The binder covers a patch of the UPF0235 protein C10C_0451 from Chlamydia that takes in the N-terminal strand, neighbouring strands and loops, and one face of the C-terminal helical region. It is a nanobody, numbered sequentially along its chain. All structures and outcomes here are computed, and none has been tested experimentally.

Target: MDNSWVLQVKVTPKARENKIMGFDGEILKVRVTEAPEKGRANDAVISLLAKTLSLPRRDVTLISGESSRNKKFLLPNKVQDIIFSWIKNA

Starting nanobody: QVQLVESGGGLVQAGGSLRLSCAVSGRTLSDSTMGWFRQAPGKEREFVAGISGRSGSTYVADSAKGRFTISRDNAKNSVYLQMDSLKPEDTALYYCAAPGERSLFVYVGEENYAYWGQGTQVTVSS

Backbone model:
């Protein structure tokens, strides 16, 4: 039912700011201020992606890498053009 | 023109294994996303697994997670679906698919795929 696609993300926790850094190949680099413990970094990444893409949090689904810097998210098709623009600007 | 040819289907007992193959022509596999879908009788076609062209990153649907593995061989321009611990619920016509344009991302929606094989039948008996 869901017209979703998979975004690969590499997370740097305990950074000075919450920021989307851009793509390295297929992998979106993201920095968050939160520590990795107790899902805090995961929540920060979800919130950052949702805010940046103008999505409700429930539309950003962590599907792999709960305890890893290398994470995969399901995102709706409607944000693909936004994401492709980030690749071209990298 | 892009052509996709699936093979490796058959009849297998529950708990058994099969390996499906998808031979790709008309496109270099190493820069294209590929997906496997399946369609059971009376049901809509559903996503099973996908692999990105560049990184080889994979995603497997929850119904098959831990049982199915997608892989590729760029030298043979082929994609594979290893199916273990098969269940009667896995009985379906299995298709490989490719997007209309080369893509970095795995799509789970069939509408993002433009090229489809004719399918290979997998039948799992109890």
């Amino acid at each position: 039912m869901d017209n979703s696609w998979v975004l690969q993300v590499k997370v740097t926790p305990k950074a000075r700011e919450n920021k989307i850094m851009g793509f390295d190949g297929e992998i979106l680099k993201v920095r968050v201020t939160e520590a990795p413990e107790k899902g805090r970094a995961n929540d920060a990444v979800i919130s950052l992606l949702a805010k940046t893409l103008s999505l409700p949090r429930r539309d950003v689904t962590l599907i792999s890498g709960e305890s890893s810097r290398n994470k995969k998210f399901l995102l709706p098709n409607k944000v693909q053009d936004i994401i492709f623009s980030w690749i071209k600007n990298a | 023109q892009v052509q996709l040819v699936e093979s490796g289907g058959g009849l297998v007992q529950a708990g058994g294994s099969l390996r499906l193959s998808c031979a790709v022509s008309g496109r270099t596999l190493s820069d294209s996303t590929m997906g496997w879908f399946r369609q059971a009788p009376g049901k809509e076609r559903e996503f099973v697994a996908g692999i990105s062209g560049r990184s080889g990153s994979t995603y497997v649907a929850d119904s098959a997670k831990g049982r199915f593995t997608i892989s590729r061989d760029n030298a043979k321009n082929s994609v594979y679906l290893q199916m273990d611990s098969l269940k009667p619920e896995d009985t379906a016509l299995y298709y490989c698919a490719a997007p209309g344009e080369r893509s970095l991302f795995v799509y789970v929606g069939e509408e993002n795929y433009a090229y489809w094989g004719q399918g290979t039948q997998v039948t799992v008996s109890s």

Each step edits the template, the best design so far. Edited residues belong to the binder, and their contact partners to the target.

## Step 1: positions 55 and 111

Ser55 in CDR2 hydrogen-bonds to target Glu26, while Glu111 in CDR3 bonds to Asn3 and Asn77. What does Ser55Gly/Glu111Ser do to binding?

It greatly strengthens predicted binding, and both edits enter the template. Gly55 keeps the backbone bond to Glu26, and Ser111 only grazes Asn77. Fewer contacts do not explain the gain, though shedding a negative charge near the target's acidic N-terminus may help.

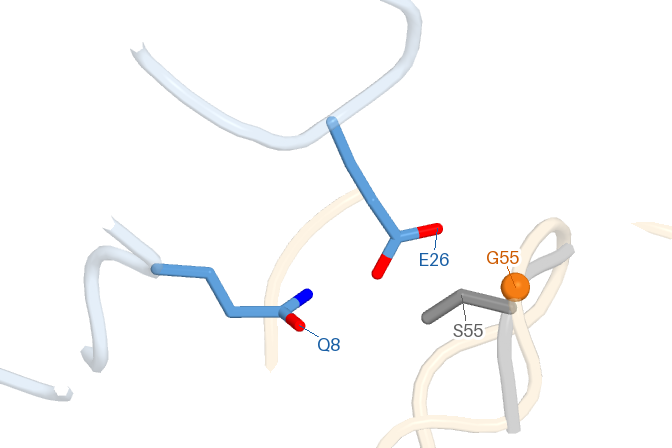
Ser55Gly near target Gln8 and Glu26, with the old side chain gray, the new residue orange and the target blue. Throughout, dashed lines are the polar contacts of just the one model drawn; the text goes by what most predictions agree on, which may be fewer bonds.

## Step 2: positions 55 and 109

Gly55 bonds to target Glu26 through the backbone, and Gly109 in CDR3 brushes Asp2 and Ser4. How does Gly55Val/Gly109Ala fare?

Predicted binding is severely impaired, and the template stands. No reliable pose emerges. Position 109 may need glycine's small size or flexibility, but the edits cannot be separated.

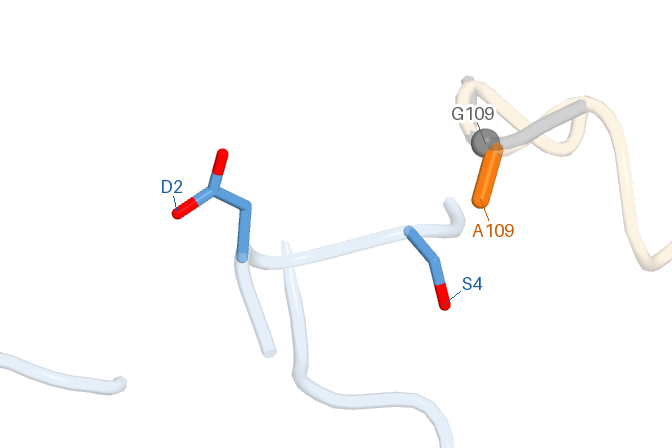
Gly109Ala beside target Asp2 and Ser4.

## Step 3: positions 53, 104 and 112

Gly53 has no stable partner, Leu104 rests against target Glu26, and Asn112 hydrogen-bonds to Asn77. Does Gly53Ala/Leu104Gly/Asn112Asp help, hurt or make no difference?

It hurts badly in the prediction and is dropped. The binder has no dependable placement. Glycine removes leucine's packing surface, and aspartate cannot donate a side-chain hydrogen bond; either could matter.

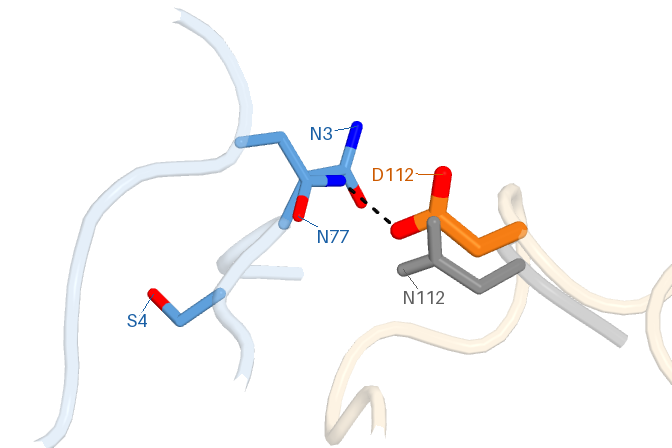
Asn112Asp with target Asn3, Ser4 and Asn77.

## Step 4: positions 102, 105 and 112

In the template, Arg102 forms a salt bridge with target Asp81 and lies against Phe84. Phe105 nestles among Trp5, Phe23, Ile83, Phe84 and Ile87, and Asn112 bonds to Asn77. If we make Arg102Ile/Phe105Met/Asn112Thr, do we lose affinity?

Yes, predicted affinity falls steeply, so the template is unchanged. The pose becomes uncertain, plausibly because the bridging charge and the pocket-filling ring disappear together.

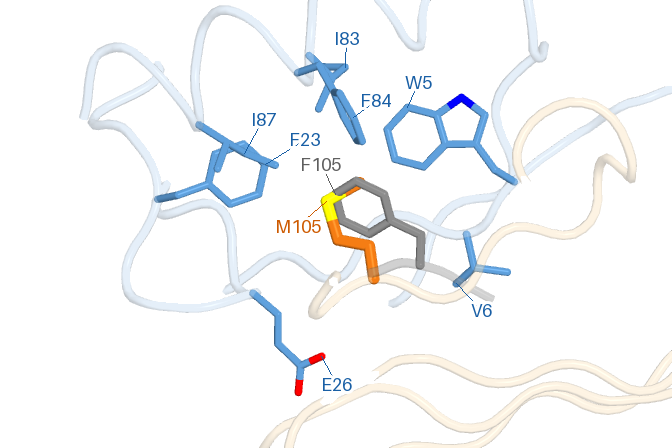
Phe105Met amid target Trp5, Val6, Phe23, Glu26, Ile83, Phe84 and Ile87.

## Step 5: positions 54, 55 and 57

Arg54 skims target Gly25 and Glu26, Gly55 makes its backbone bond to Glu26, and Ser57 hydrogen-bonds to Gln8. Does Arg54Lys/Gly55Ala/Ser57Ile bring a gain, a loss or no real change?

A predicted gain, and all three edits join the template. Lys54 makes a backbone bond to Glu26, Ala55 keeps its own and adds packing there, and Ile57 leans on Gln8. Polar side chains also offer surface to pack against, so a snugger CDR2 is a likely reason, with the credit shared.

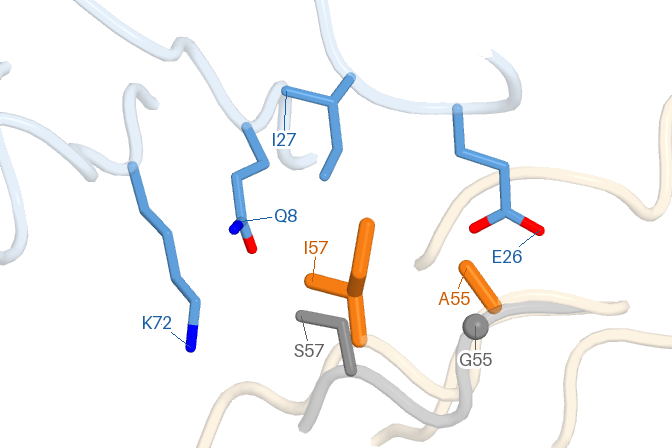
Ser57Ile and Gly55Ala with target Gln8, Glu26, Ile27 and Lys72.

## Step 6: positions 102 and 105

Arg102 engages target Asp81 and Phe84, and Phe105 fills the hydrophobic pocket. Would Arg102Lys/Phe105Trp make a poorer binder?

Yes, a far poorer one by prediction, and it is set aside. Trp105 reaches the same pocket residues, but Lys102 finds no lasting partner. Charge alone may not replace arginine's reach and flat guanidinium group, although the larger ring could also fit poorly.

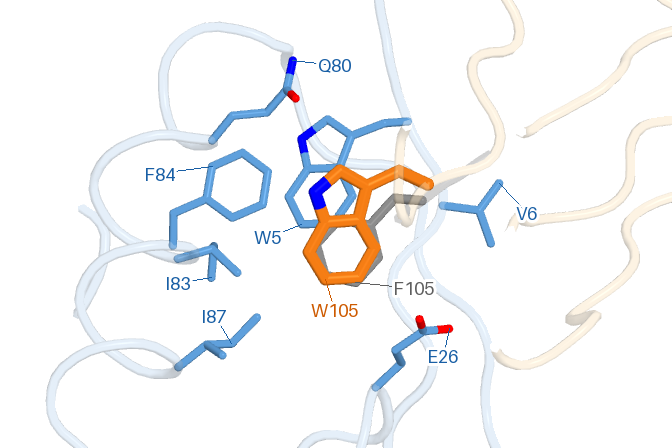
Phe105Trp amid target Trp5, Val6, Glu26, Gln80, Ile83, Phe84 and Ile87.

## Step 7: positions 52, 57 and 106

Ser52 hydrogen-bonds to target Glu26, Ile57 contacts Gln8, and Val106 pairs backbone to backbone with Val6. What does Ser52Val/Ile57His/Val106Pro do to binding?

It sharply weakens predicted binding, and the template stays. No convincing pose remains. Proline lacks the amide hydrogen used in strand pairing and valine lacks serine's hydroxyl, so both are suspects.

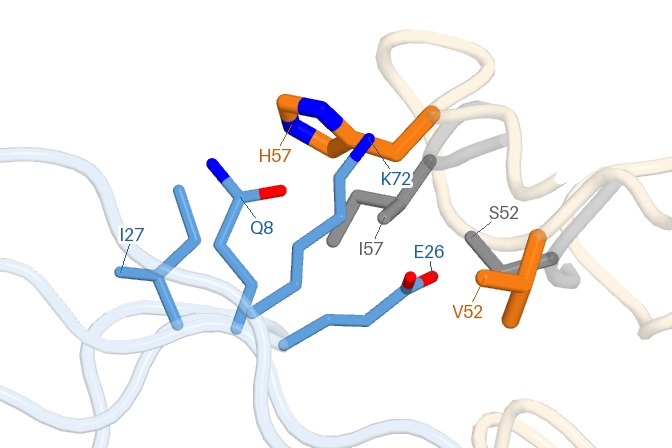
Ile57His and Ser52Val, overlaid on the template's pose, with target Gln8, Glu26, Ile27 and Lys72.

## Step 8: positions 59 and 105

Tyr59 in CDR2 covers target Val6 and Ile63, and Phe105 occupies the pocket. How does Tyr59Val/Phe105Glu fare?

Modelled binding is heavily impaired, and neither edit is kept. The complex cannot be placed reliably. Burying a carboxylate among hydrophobic residues is probably costly, and valine covers less than tyrosine.

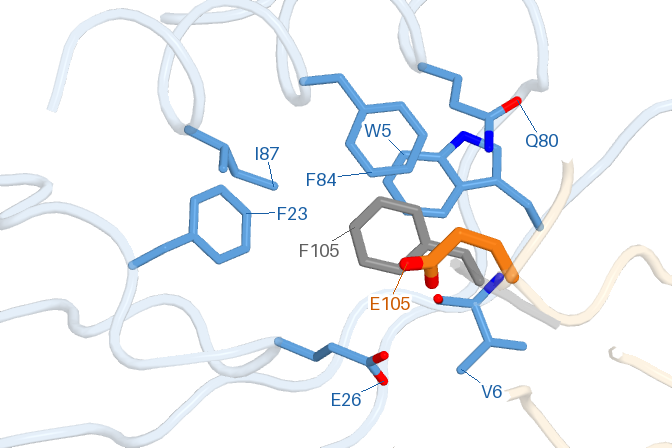
Phe105Glu amid target Trp5, Val6, Phe23, Glu26, Gln80, Phe84 and Ile87.

## Step 9: positions 52, 105 and 111

Ser52 bonds to target Glu26, Phe105 sits in the pocket, and Ser111 now bonds to Asn3. Is Ser52Ala/Phe105Val/Ser111Asn helpful, harmful or neutral?

Very harmful to predicted binding, so the template holds. Ala52 and Asn111 have no stable contacts, and Val105 reaches only Trp5 and Phe84. The unedited Arg102 loses Asp81 and Ala55 stops packing on Glu26, suggesting a wider loosening.

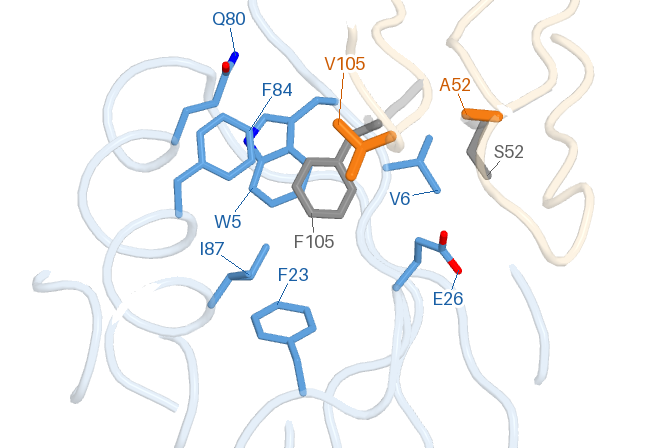
Phe105Val and Ser52Ala with target Trp5, Val6, Phe23, Glu26, Gln80, Phe84 and Ile87.

## Step 10: positions 58 and 104

Thr58 makes a backbone bond to target Lys72, and Leu104 now spans Glu26 and Phe84. If we make Thr58Val/Leu104Arg, do we lose affinity?

Yes, computed affinity drops a long way, and the edits are discarded. Val58 preserves the backbone bond. Arg104 touches Glu26 without forming a salt bridge and leaves Phe84, while Arg102 loses Asp81. Leucine may help hold this stretch of CDR3 against the helix.

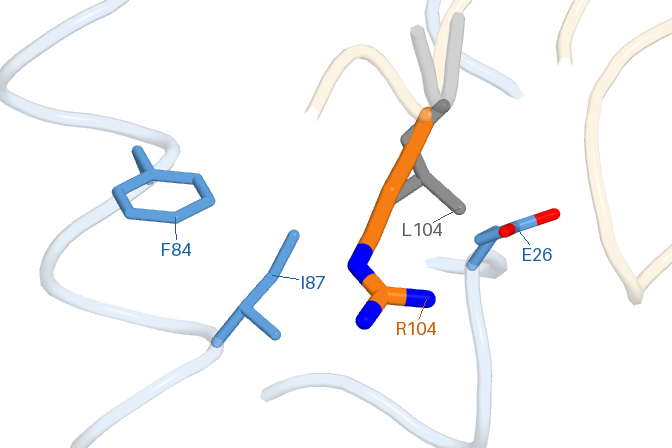
Leu104Arg with target Glu26, Phe84 and Ile87.

## Step 11: positions 102 and 112

Arg102 holds target Asp81 and Phe84, and Asn112 bonds to Asn77. Is Arg102Thr/Asn112Pro a gain, a loss or no real change?

A large predicted loss, leaving the template in place. Thr102 makes no consistent contact, and Pro112 merely brushes Asn77. Both polar links to the helical region go, which probably accounts for the result.

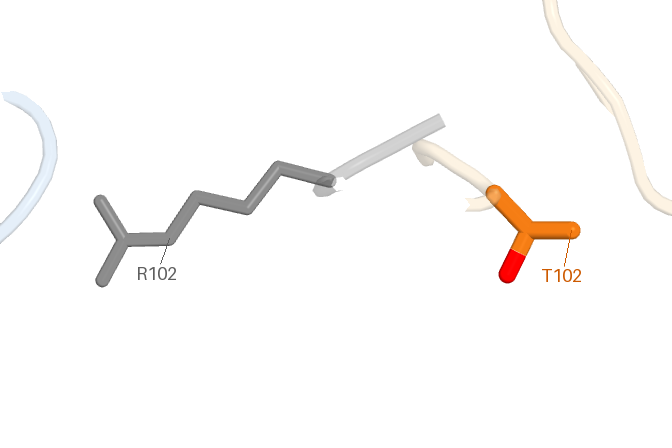
Arg102Thr, with the template overlaid on the new pose and no target residue near enough to draw.

## Step 12: positions 52, 56 and 112

Ser52 bonds to target Glu26, Gly56 lightly touches it, and Asn112 bonds to Asn77. Would Ser52Asp/Gly56Leu/Asn112Asp make a poorer binder?

Yes, much poorer as modelled, and it is not adopted. No trustworthy pose is found. Asp52 would face a like charge on Glu26, and leucine may strain the CDR2 turn.

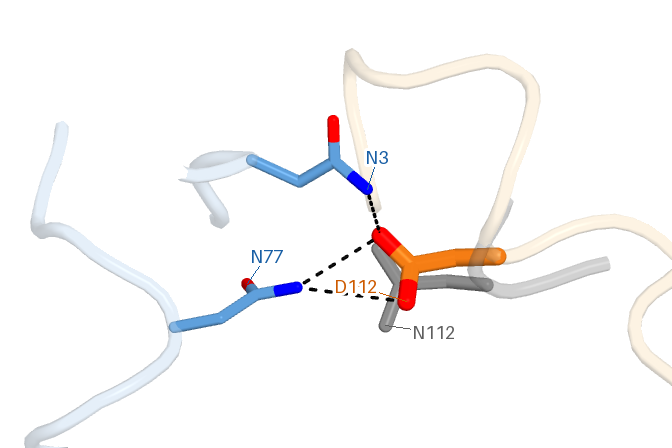
Asn112Asp beside target Asn3 and Asn77.

## Step 13: positions 52, 55 and 112

Ser52 and Ala55 both hold target Glu26, and Asn112 bonds to Asn77. What does Ser52Thr/Ala55Val/Asn112Leu do to binding?

It weakens predicted binding greatly, and the template remains. Thr52 and Val55 keep their bonds and pack against Glu26, as Lys54 now does too, while Leu112 only skims Asn77 and Gln80. The lost Asn77 bond is the visible suspect, though crowding in CDR2 is possible. Because Val55 permits a pose here, it may not alone explain step 2.

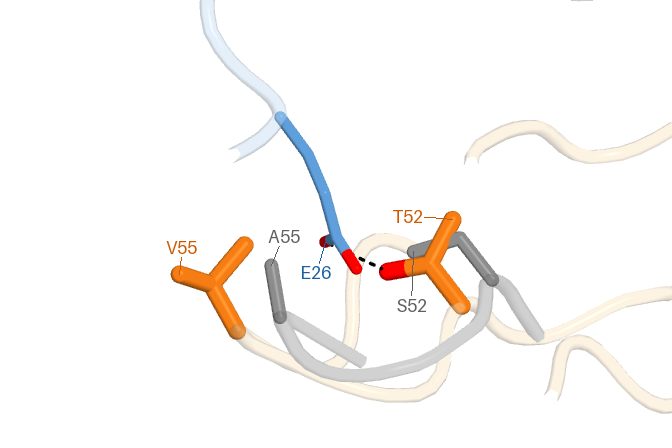
Ala55Val and Ser52Thr around target Glu26.

## Step 14: positions 59 and 104

Tyr59 lies over target Val6 and Ile63, and Leu104 contacts Glu26 and Phe84. How does Tyr59Ile/Leu104Met fare?

Predicted binding is strongly impaired, and the template is retained. Ile59 trades Ile63 for Lys72, Met104 trades Phe84 for Ile87, and Arg102 loses both its partners. Shape seems to matter as well as hydrophobicity, and the salt bridge again vanishes when position 104 changes.

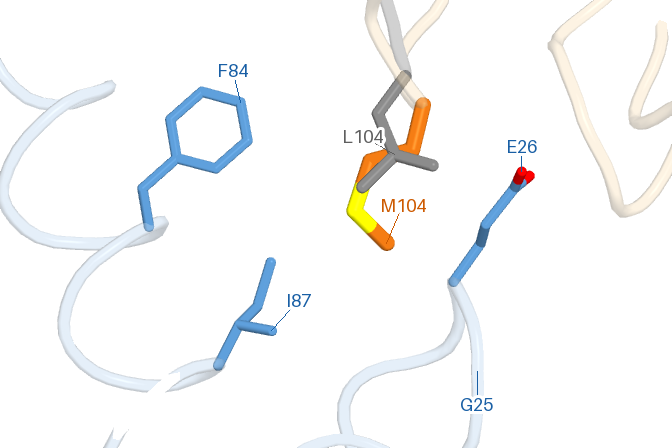
Leu104Met with target Gly25, Glu26, Phe84 and Ile87.

## Step 15: positions 55, 104 and 108

Ala55 and Leu104 flank target Glu26, with Leu104 also on Phe84. Val108 pairs with the Ser4 backbone and touches Leu74. Does Ala55Arg/Leu104Asn/Val108His help, hurt or make no difference?

It hurts considerably in the model and is passed over. The pose is unresolved. Three nonpolar side chains become polar, and those at 55 and 108 may also be too bulky.

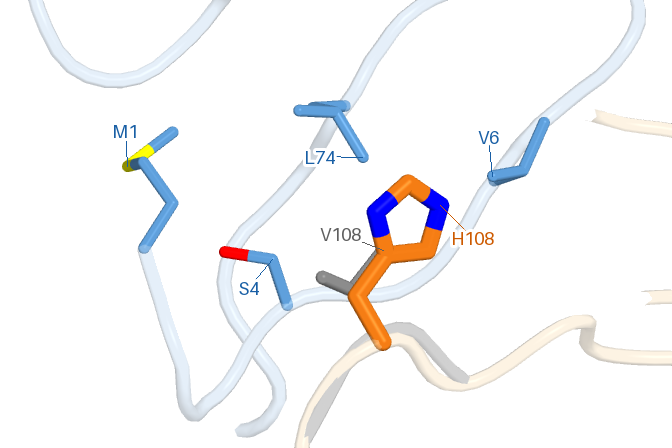
Val108His, overlaid on the template's pose, with target Met1, Ser4, Val6 and Leu74.

## Step 16: positions 59 and 107

Tyr59 covers target Val6 and Ile63, while Tyr107 rests on Trp5 and hydrogen-bonds to Gln80. If we make Tyr59Lys/Tyr107Ile, do we lose affinity?

Yes, predicted affinity falls sharply, and the template stands. No credible pose appears, perhaps because both aromatic surfaces are lost along with the hydroxyl at 107.

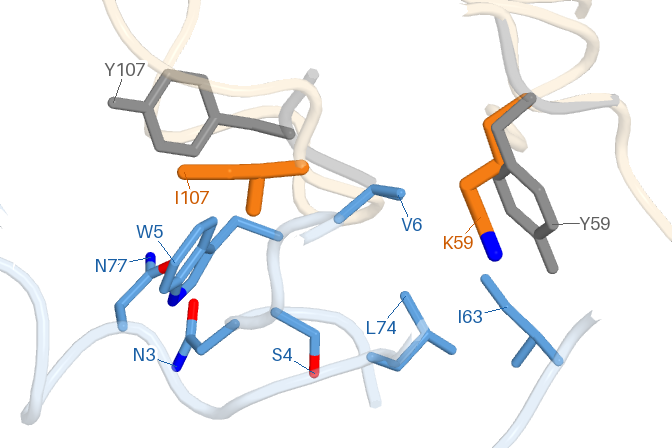
Tyr107Ile and Tyr59Lys, overlaid on the template's pose, with target Asn3, Ser4, Trp5, Val6, Ile63, Leu74 and Asn77.

## What the predictions favor

The best design comes from step 5 and carries Arg54Lys/Ser55Ala/Ser57Ile/Glu111Ser relative to the start. Its predicted binding is far better than the original's, though the modelled interface is only moderately confident.

Final nanobody: QVQLVESGGGLVQAGGSLRLSCAVSGRTLSDSTMGWFRQAPGKEREFVAGISGKAGITYVADSAKGRFTISRDNAKNSVYLQMDSLKPEDTALYYCAAPGERSLFVYVGESNYAYWGQGTQVTVSS

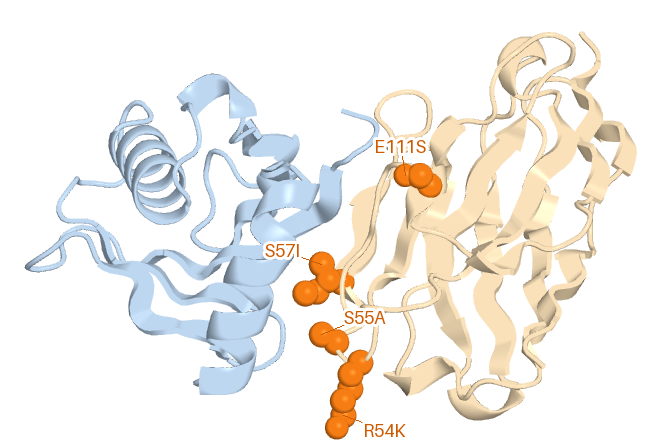
The final complex, with the target pale blue, the binder pale orange and side chains that differ from the start as orange spheres.

Every step combines edits, so preferences at single positions are inferences. In CDR3, the predictions favor Phe105 in the hydrophobic pocket and strand-friendly valines at 106 and 108, paired with target Val6 and Ser4. Around this core they favor Tyr107 on Trp5 and Gln80, Arg102 bridging to Asp81 with Leu104 beside it, and Asn112 bonding to Asn77. Small residues, Gly109 and Ser111, suit the target's N-terminus.

In CDR2, they favor Ser52's hydroxyl and the backbone of Lys54 and Ala55 around target Glu26, with Ile57 against Gln8 and Tyr59 over Val6 and Ile63. They argue against charge in the pocket, proline in the paired strand, acidic or bulky residues crowding Glu26, and even similar-looking replacements at 102, 104 and 105.